Target, a CBS domain-containing protein from Pseudoalteromonas: MSKLYVRDIMSPDFPALTADTELTDAITLLQKHHLIGAPVVDTQRHLVGFVSEQQMLKPLLNSSYFCDGKVQVGDLLATPALSVEAATTVVDLAQRMQQNNPKVYPVINEGKVIGIVTRSQVVAALKESYLSCAG

Starting minibinder: SMERIIELIERIEELRGRLDIYDAQLNALIAAGEIDSEEAYKVQYEYNDVFKAWWNAKDELEEAIAAQ

Structure prediction before any mutation:
């Protein structure tokens, strides 16, 4: 049975953010793509961080309280983002997801973000493999 | 065969050149703030197609070398 890789199931049309993206624009982009988070990249698409809706709650509460609308994505970046290599197998990523709870991973190659992969995509891919063995 | 290996090496180099072109286009679009545009998504899909071909060619090369 041939191996299935993250690069085979990932979404290449992901919303990439930069550090100078305004918080409100980032929220709009996440909502448009039905995502709870997105990678943050530099101008060469290297991964510099990951921002999630959960991280946005505090600055949104502070901004509405003080009416200061100048929060940028870069202001939210604190820790290195978890990511997955394009060459990683779907099985290996699934095992990693069992040990951790990230629902979305930036997919990287040579440090550059080339897509995103979600837990739903991994589950869907494993379901297809499971069903083909039932035949 | 050595002919197969040479062909794969040339193909990998050609595909890498195409990736570099798309890479420059995407970098320019990010710098312009245009990453959520129809043009950017078209380039992302084209990049993805070439990227998968490039990776598959590298896998084939490894198999061809191992068969020597």
């Amino acid at each position: 049975m041939s191996k299935l890789y993250v690069r085979d199931i990932m979404s290449p049309d992901f919303p990439a953010l930069t550090a100078d993206t305004e918080l409100t624009d980032a929220i709009t982009l996440l909502q448009k793509h039905h995502l709870i988070g997105a990678p943050v990249v530099d101008t060469q698409r290297h991964l510099v961080g990951f921002v999630s809706e959960q991280q946005m709650l505090k600055p949104l509460l502070n901004s509405s309280y003080f009416c200061d609308g100048k929060v940028q994505v870069g202001d939210l970046l604190a820790t290195p983002a978890l990511s997955v290599e394009a060459a990683t197998t779907v099985v290996d990523l699934a095992q990693r997801m069992q040990q951790n709870n990230p629902k979305v991973y930036p997919v990287i190659n040579e440090g550059k973000v080339i897509g995103i992969v979600t837990r739903s995509q991994v589950v869907a891919a494993l379901k297809e493999s499971y069903l083909s063995c039932a035949g | 065969s050595m002919e197969r290996i040479i062909e794969l090496i040339e193909r990998i180099e050609e595909l890498r050149g195409r990736l570099d072109i798309y890479d420059a286009q995407l970098n320019a679009l990010i710098a312009a703030g245009e990453i959520d545009s129809e043009e950017a998504y078209k380039v992302q899909y084209e990049y993805n197609d070439v990227f998968k071909a490039w990776w598959n060619a590298k896998d084939e090369l490894e198999e061809a070398i191992a068969a020597q």

All structures and outcomes here are computational predictions, untested by experiment.

## Variant 1

Adding N27Y+Y41A+Y47A to the starting design was predicted to make binding far weaker. Binder Asn27 had touched target Thr43 and Gln44 and hydrogen-bonded to Arg45. Binder Tyr41 had lain against target Asp13 and His33, and binder Tyr47 against target Ile114. The variant could not be placed reliably. Stripping two aromatic rings from the interface was a plausible cause, though the three effects were not separated.

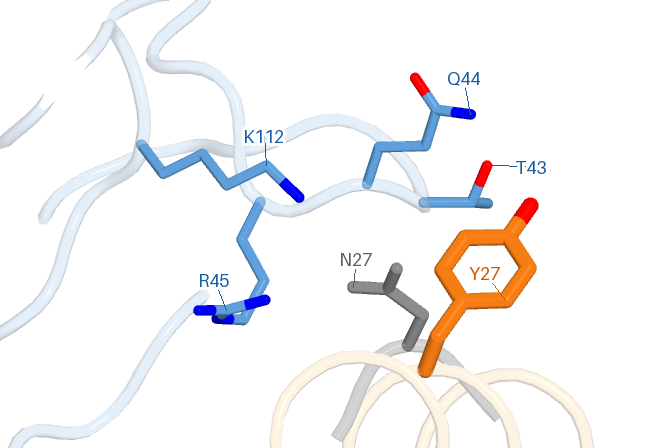
N27Y laid onto the earlier design's pose, with the old side chain gray, the new one orange, and target Thr43, Gln44, Arg45 and Lys112 blue. The close-ups each come from a single predicted structure, whose polar contacts are dashed; some don't hold up in repeat predictions, and the text doesn't count them.

## Variant 2

With N27Y alone, the modelled binder held the target about as firmly. Tyrosine kept the contacts with target Thr43 and Gln44 but gave up the hydrogen bond to Arg45. Binder Ile30 reached target Thr43, while binder Asp23 lost its salt bridge to target Lys112. The substitution was not kept, but its neutrality pointed to the alanines as the earlier problem.

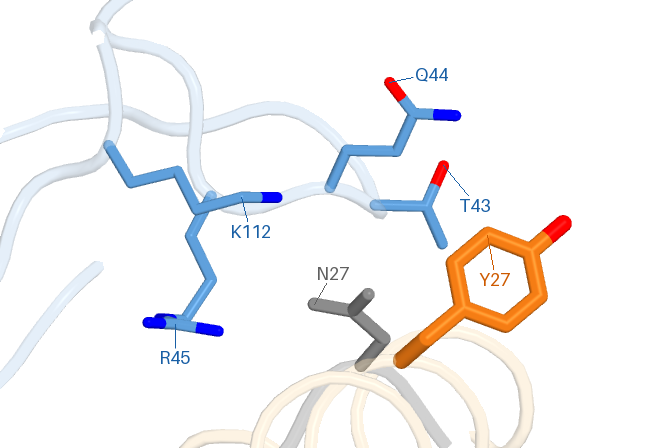
N27Y beside target Thr43, Gln44, Arg45 and Lys112.

## Variant 3

With Y47Q installed in helix 2, the binder was predicted to be roughly equivalent. Glutamine left target Ile114 and only grazed Arg45, so the ring at binder position 47 appeared dispensable. That cast suspicion on Y41A in variant 1, although alanine removes more than glutamine does. The starting design remained the current lead.

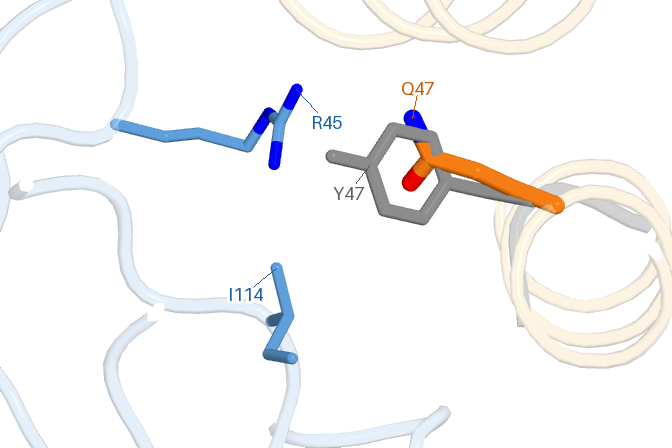
Y47Q with target Arg45 and Ile114.

## Variant 4

Adding D23E+A24D+F51L was predicted to weaken binding greatly. Binder Asp23 had formed salt bridges with target Arg45 and Lys112, and binder Phe51 had nestled among target Arg7, Ala86, Asn109 and Ile114. Binder Ala24 had no lasting contact. No dependable binding arrangement emerged, so the loss could not be traced to any one substitution, and the set was dropped.

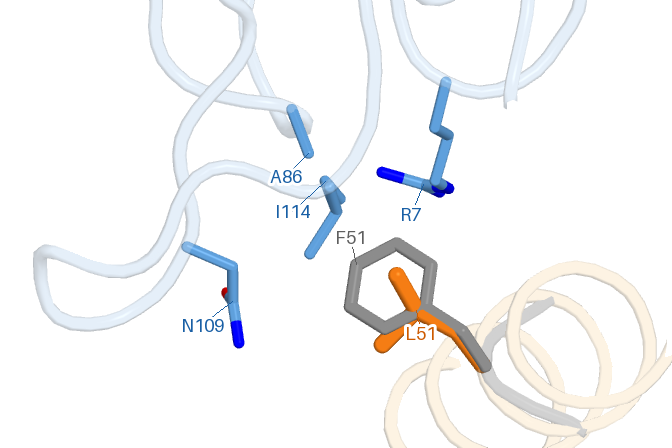
F51L laid onto the earlier design's pose, among target Arg7, Ala86, Asn109 and Ile114.

## Variant 5

With N48F, the binder was predicted to hold the target more firmly. In helix 2, binder Asn48 had touched only target Pro12, whereas phenylalanine covered both Pro12 and Met10. Binder Ile35, in the loop, also gained contacts with target Leu17 and Leu29. Methionine and proline offer a nonpolar surface, which probably suited an aromatic ring better than a small polar amide. This variant became the current lead.

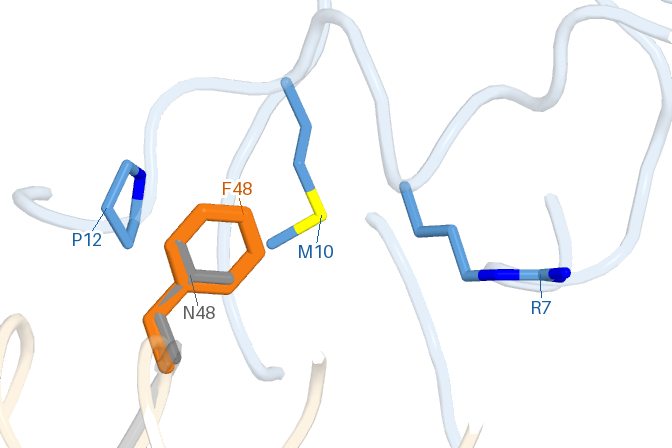
N48F near target Arg7, Met10 and Pro12.

## Variant 6

With R18E+F48N+W55F installed, the binder was computed to be far inferior to the current lead. Restoring binder Asn48 surrendered target Met10, and binder Ile35 lost its two new contacts. Binder Phe55 still met target Arg7 and Ala87, as tryptophan had, and binder position 18 made no steady contact either way. Undoing N48F likely explained part of the drop, but the contacts did not reveal what the other two contributed.

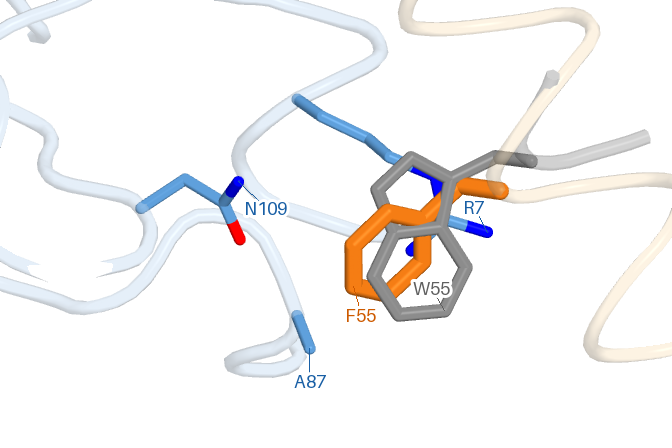
W55F with target Arg7, Ala87 and Asn109.

## Variant 7

Adding N27D in helix 1 was expected to make binding weaker. Aspartate formed salt bridges with target Arg45 and Lys112, but lost asparagine's contact with Thr43 and its hydrogen bond to Gln44. Binder Asp23 also lost its bridge to target Lys112, though that had happened harmlessly with N27Y. The cost more likely came from poorer packing, or from partly burying a second acid near binder Asp23.

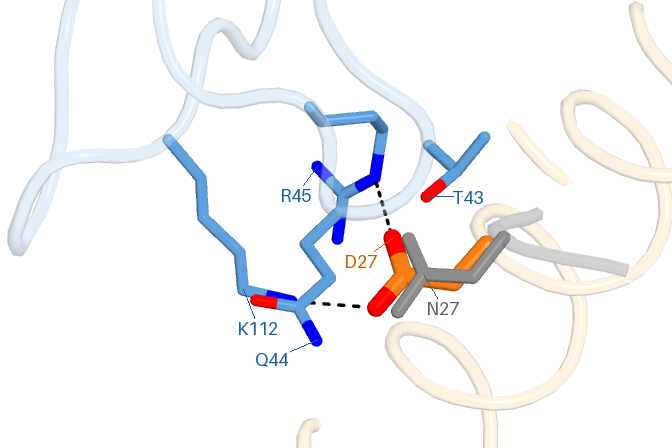
N27D beside target Thr43, Gln44, Arg45 and Lys112.

## Variant 8

With Y45L+F48I+W55Q, the binder's predicted hold was far less firm, and its position on the target became uncertain. Binder Tyr45 had covered target Pro12 and hydrogen-bonded to Asp13, binder Phe48 had covered target Met10 and Pro12, and binder Trp55 had met target Arg7 and Ala87. Removing three rings along helix 2 probably sacrificed too much contact surface, though their individual shares were unknown.

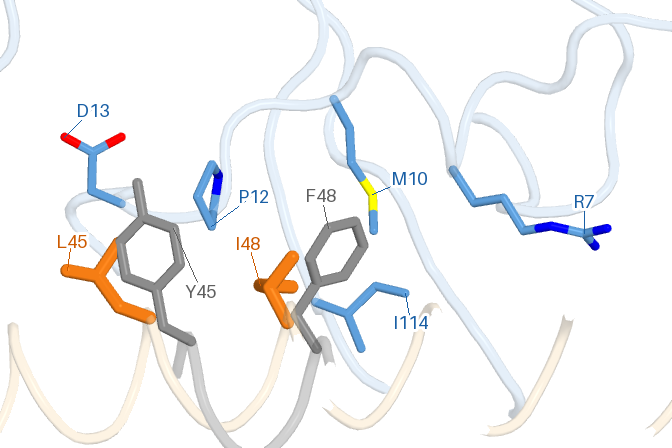
F48I and Y45L with target Arg7, Met10, Pro12, Asp13 and Ile114.

## Variant 9

With A40R installed in helix 2, the design was predicted to be a superior binder. Alanine had made no steady contact, but arginine was long enough to hydrogen-bond to the backbone of target Phe14, a role that binder Gln44 gave up. Binder Ile35 gained a backbone-to-backbone hydrogen bond with target Ala16, and binder Phe51 reached target Met10. The arginine may have helped seat the binder's loop against this stretch of the target. A40R joined N48F in the current lead.

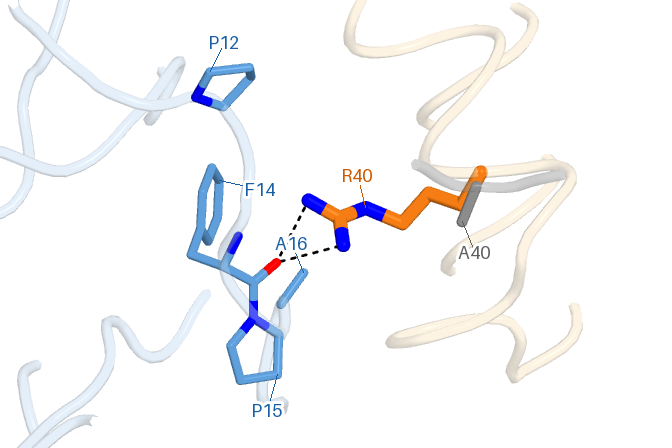
A40R alongside target Pro12, Phe14, Pro15 and Ala16.

## Variant 10

Adding K52E in helix 2 made computed binding far weaker. Binder Lys52 had only brushed target Arg7, yet the glutamate variant had no trustworthy placement. An acid near an arginine might have looked attractive, and the contacts did not explain the loss.

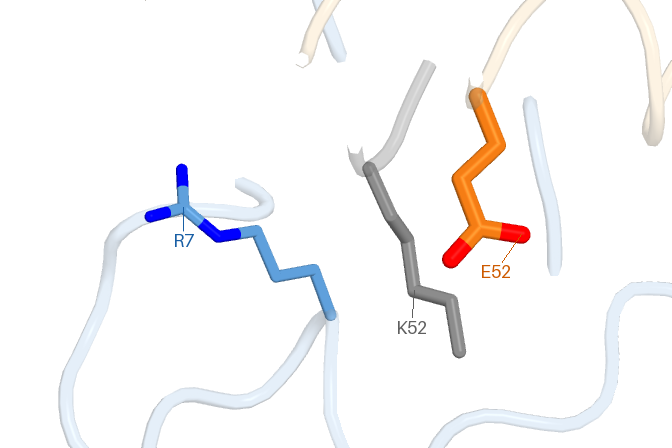
K52E near target Arg7.

## Variant 11

With L26E in helix 1, the modelled binder held the target far less firmly. Glutamate rested against target Arg45, as leucine had, and added a salt bridge. However, binder Asn27 lost its hydrogen bond to that arginine, and binder Ile35 lost both its backbone bond to target Ala16 and its contact with Leu29. The new charge pair seemed to come at the expense of the surrounding fit.

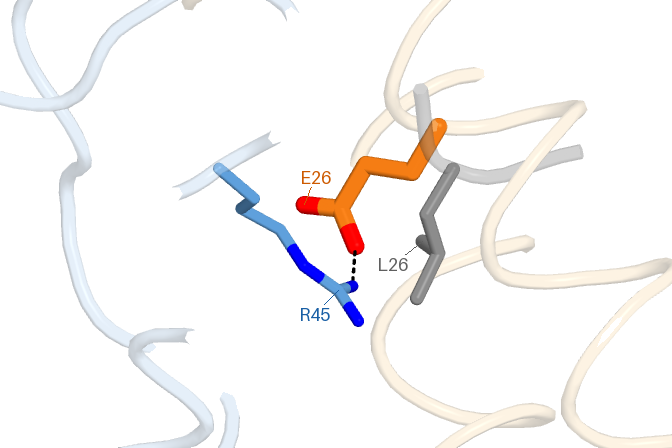
L26E against target Arg45.

## Variant 12

With K52D installed, the binder was predicted to be far inferior. As with glutamate, replacing a lysine that scarcely met target Arg7 left no reliable complex. Two acids of different lengths behaving alike suggested that charge reversal was the problem, perhaps through effects within the binder itself.

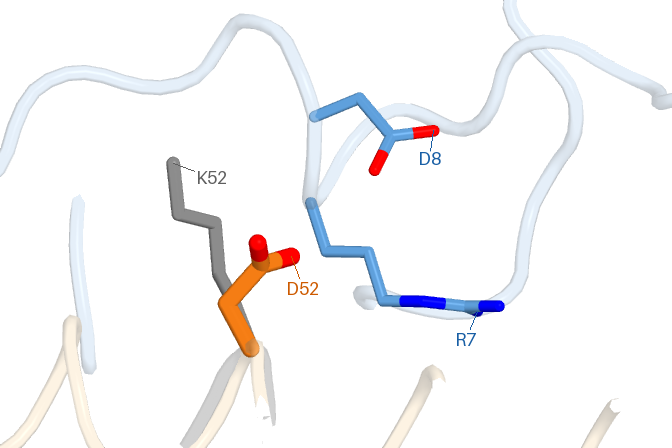
K52D laid onto the earlier design's pose, near target Arg7 and Asp8.

## Variant 13

Adding D59Y, late in helix 2, was predicted to weaken binding. Binder Asp59 had formed a salt bridge with target Arg7, while tyrosine found no steady partner. Binder Phe51 also slipped off target Met10. The charge pair probably helped secure this end of the interface.

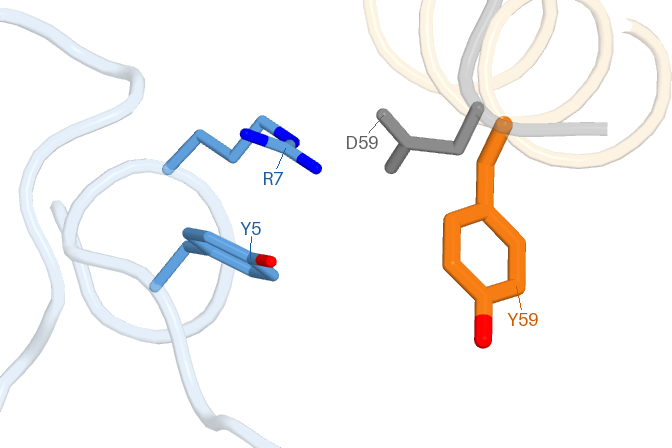
D59Y with target Tyr5 and Arg7.

## Variant 14

With D59W, the binder was expected to hold the target less firmly. Tryptophan likewise forfeited the bridge to target Arg7 without making a lasting contact, and binder Phe51 again lost target Met10. Aromatic bulk apparently could not replace the acid here.

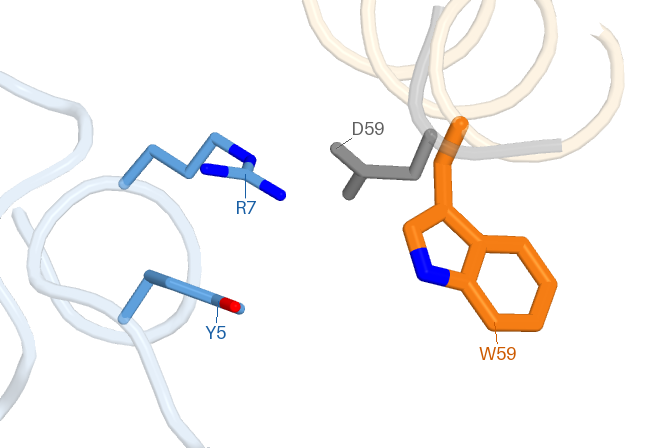
D59W with target Tyr5 and Arg7.

## Variant 15

With R16Y installed in helix 1, the design was modelled as an inferior binder. Binder Arg16 had paired with target Glu110, which tyrosine merely skimmed. No other contact changed, making the lost salt bridge the likeliest cause.

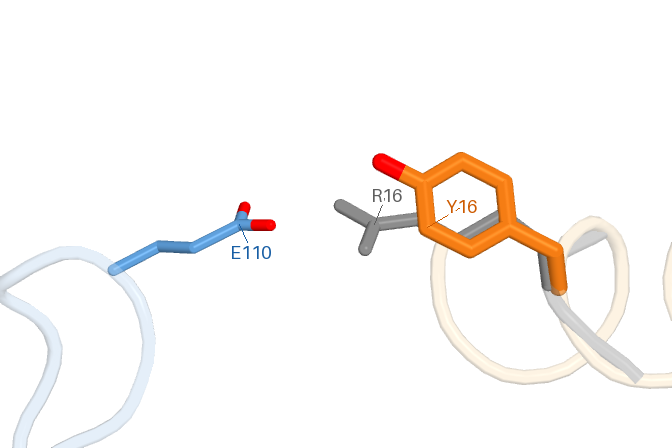
R16Y near target Glu110.

## Variant 16

Adding I35G in the loop made little difference to predicted binding. Glycine lost the side-chain packing against target Ala16 and Leu29 but kept the backbone hydrogen bond to Ala16. Binder Ile30 and Arg40 gained contacts with target Val41 and Phe14, respectively, which may have compensated. The backbone seemed to matter more than the side chain here, and the current lead kept its isoleucine.

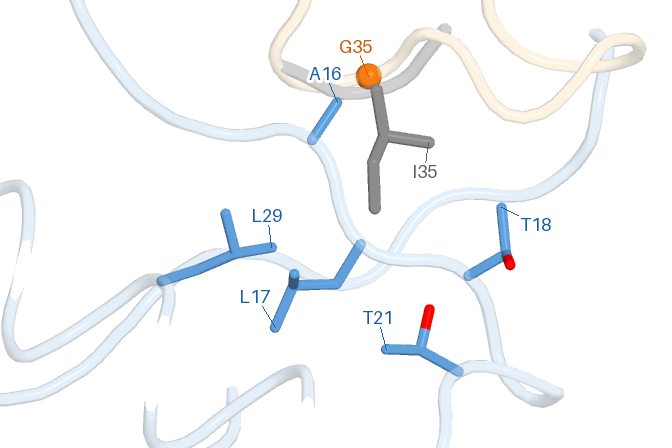
I35G among target Ala16, Leu17, Thr18, Thr21 and Leu29.

## Variant 17

With D23E+E38P+F51L, the binder was predicted to hold the target more firmly, and all three substitutions entered the current lead. Binder Leu51 kept only target Ile114 from phenylalanine's broad footprint. Binder Trp55, however, left target Ala87 for Ala86 and Asn109, and binder Trp54 reached target Glu110, so the smaller residue may have made room for the tryptophans.

Binder Glu23 lay against target Arg45 but lost both of aspartate's salt bridges and sat near the like charge of target Glu110. Binder Pro38 made no steady contact, though proline can stabilize the start of a helix. No single substitution could be credited. Since D23E and F51L had also appeared in variant 4, A24D became a suspect there, but N48F, A40R or E38P could instead have changed how the pair was tolerated.

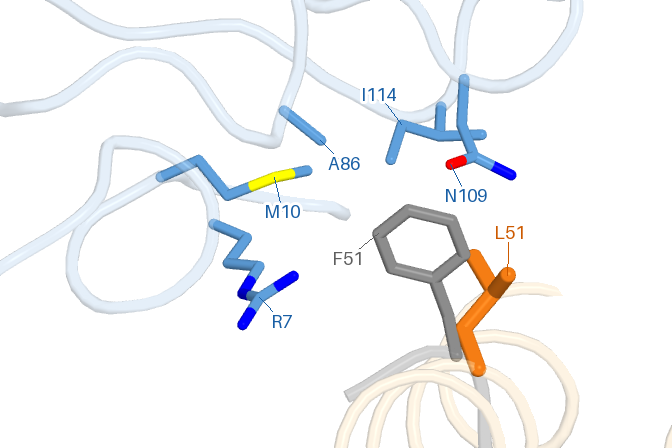
F51L among target Arg7, Met10, Ala86, Asn109 and Ile114.

## Variant 18

With R16E+N27A+W55F installed, the binder was computed to be inferior. Binder Glu16 lost the bridge to target Glu110, and binder Ala27 lost the hydrogen bonds to target Gln44 and Arg45. Binder Phe55 kept much of tryptophan's packing, but neither its contact with target Ile114 nor its hydrogen bond to Asn109. A new bridge from binder Glu23 to target Lys112 did not make up the difference. The result agreed with R16Y, although any of the three could have contributed.

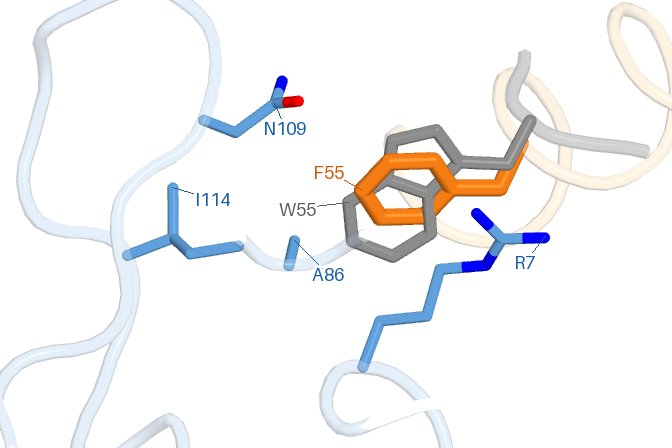
W55F with target Arg7, Ala86, Asn109 and Ile114.

## Variant 19

Adding N27A+I35E+F48N was predicted to make binding far weaker, and the binder shifted on the target. Binder Ala27 again lacked asparagine's hydrogen bonds. Binder Glu35 lost target Leu29 and the backbone bond to Ala16 that even glycine had preserved. Binder Asn48 hydrogen-bonded to the backbone of target Ile114 but no longer covered Met10. Loosening both helices and the loop together probably caused the shift.

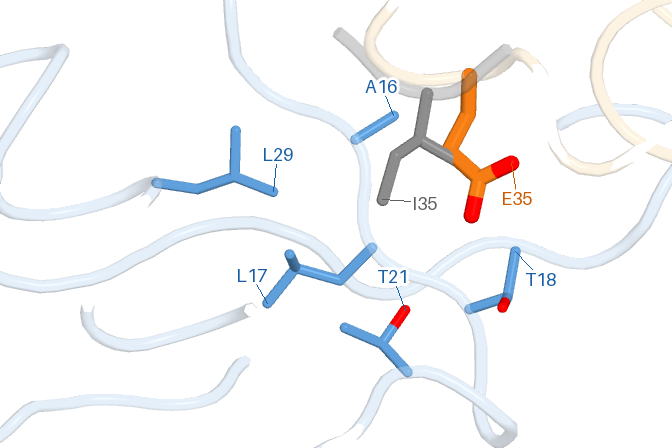
I35E among target Ala16, Leu17, Thr18, Thr21 and Leu29.

## The best design

Variant 17 was the best overall, carrying D23E+E38P+A40R+N48F+F51L. It was predicted to bind far better than the starting design, with a confidently modelled interface.

Final sequence: SMERIIELIERIEELRGRLDIYEAQLNALIAAGEIDSPERYKVQYEYFDVLKAWWNAKDELEEAIAAQ

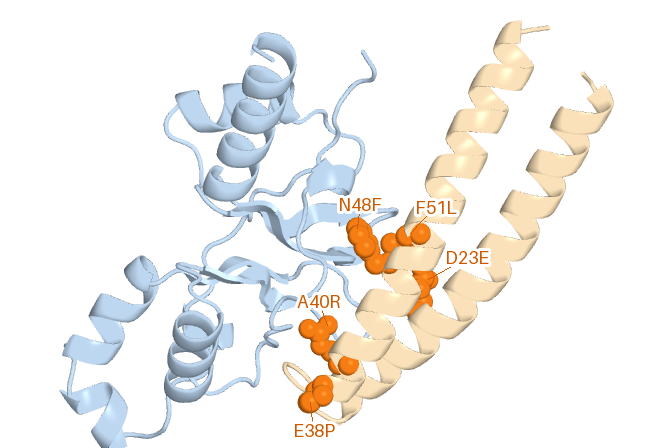
The whole final complex, with the target pale blue, the binder pale orange, and side chains that differ from the start as orange spheres.

## What this target wants from a binder

The predictions favored a largely aromatic face on helix 2. The clearest case was phenylalanine at binder position 48, covering target Met10 and Pro12. Binder Tyr41 and Tyr45 combined packing with hydrogen bonds around target Asp13 and His33, while binder Trp55, beside a compact Leu51, met target Arg7, Ala86, Asn109 and Ile114. Those four binder positions were changed only in combinations, so their individual needs were less certain.

Around that face, the predictions favored an arginine at binder position 40 for the backbone of target Phe14, an arginine at binder position 16 for target Glu110, and an aspartate at binder position 59 for target Arg7. Near target Arg45, they preferred leucine at binder position 26 and a neutral residue large enough to pack at 27. Binder position 47 tolerated glutamine, and position 35 tolerated glycine with its backbone bond to target Ala16 intact.

The changes to avoid were removing several aromatic rings at once, trading the salt bridges at binder positions 16 and 59 for aromatic bulk, and placing acids at binder positions 26, 27 or 52. Each of those acids replaced a residue near a target arginine, and two formed new salt bridges, yet all weakened predicted binding.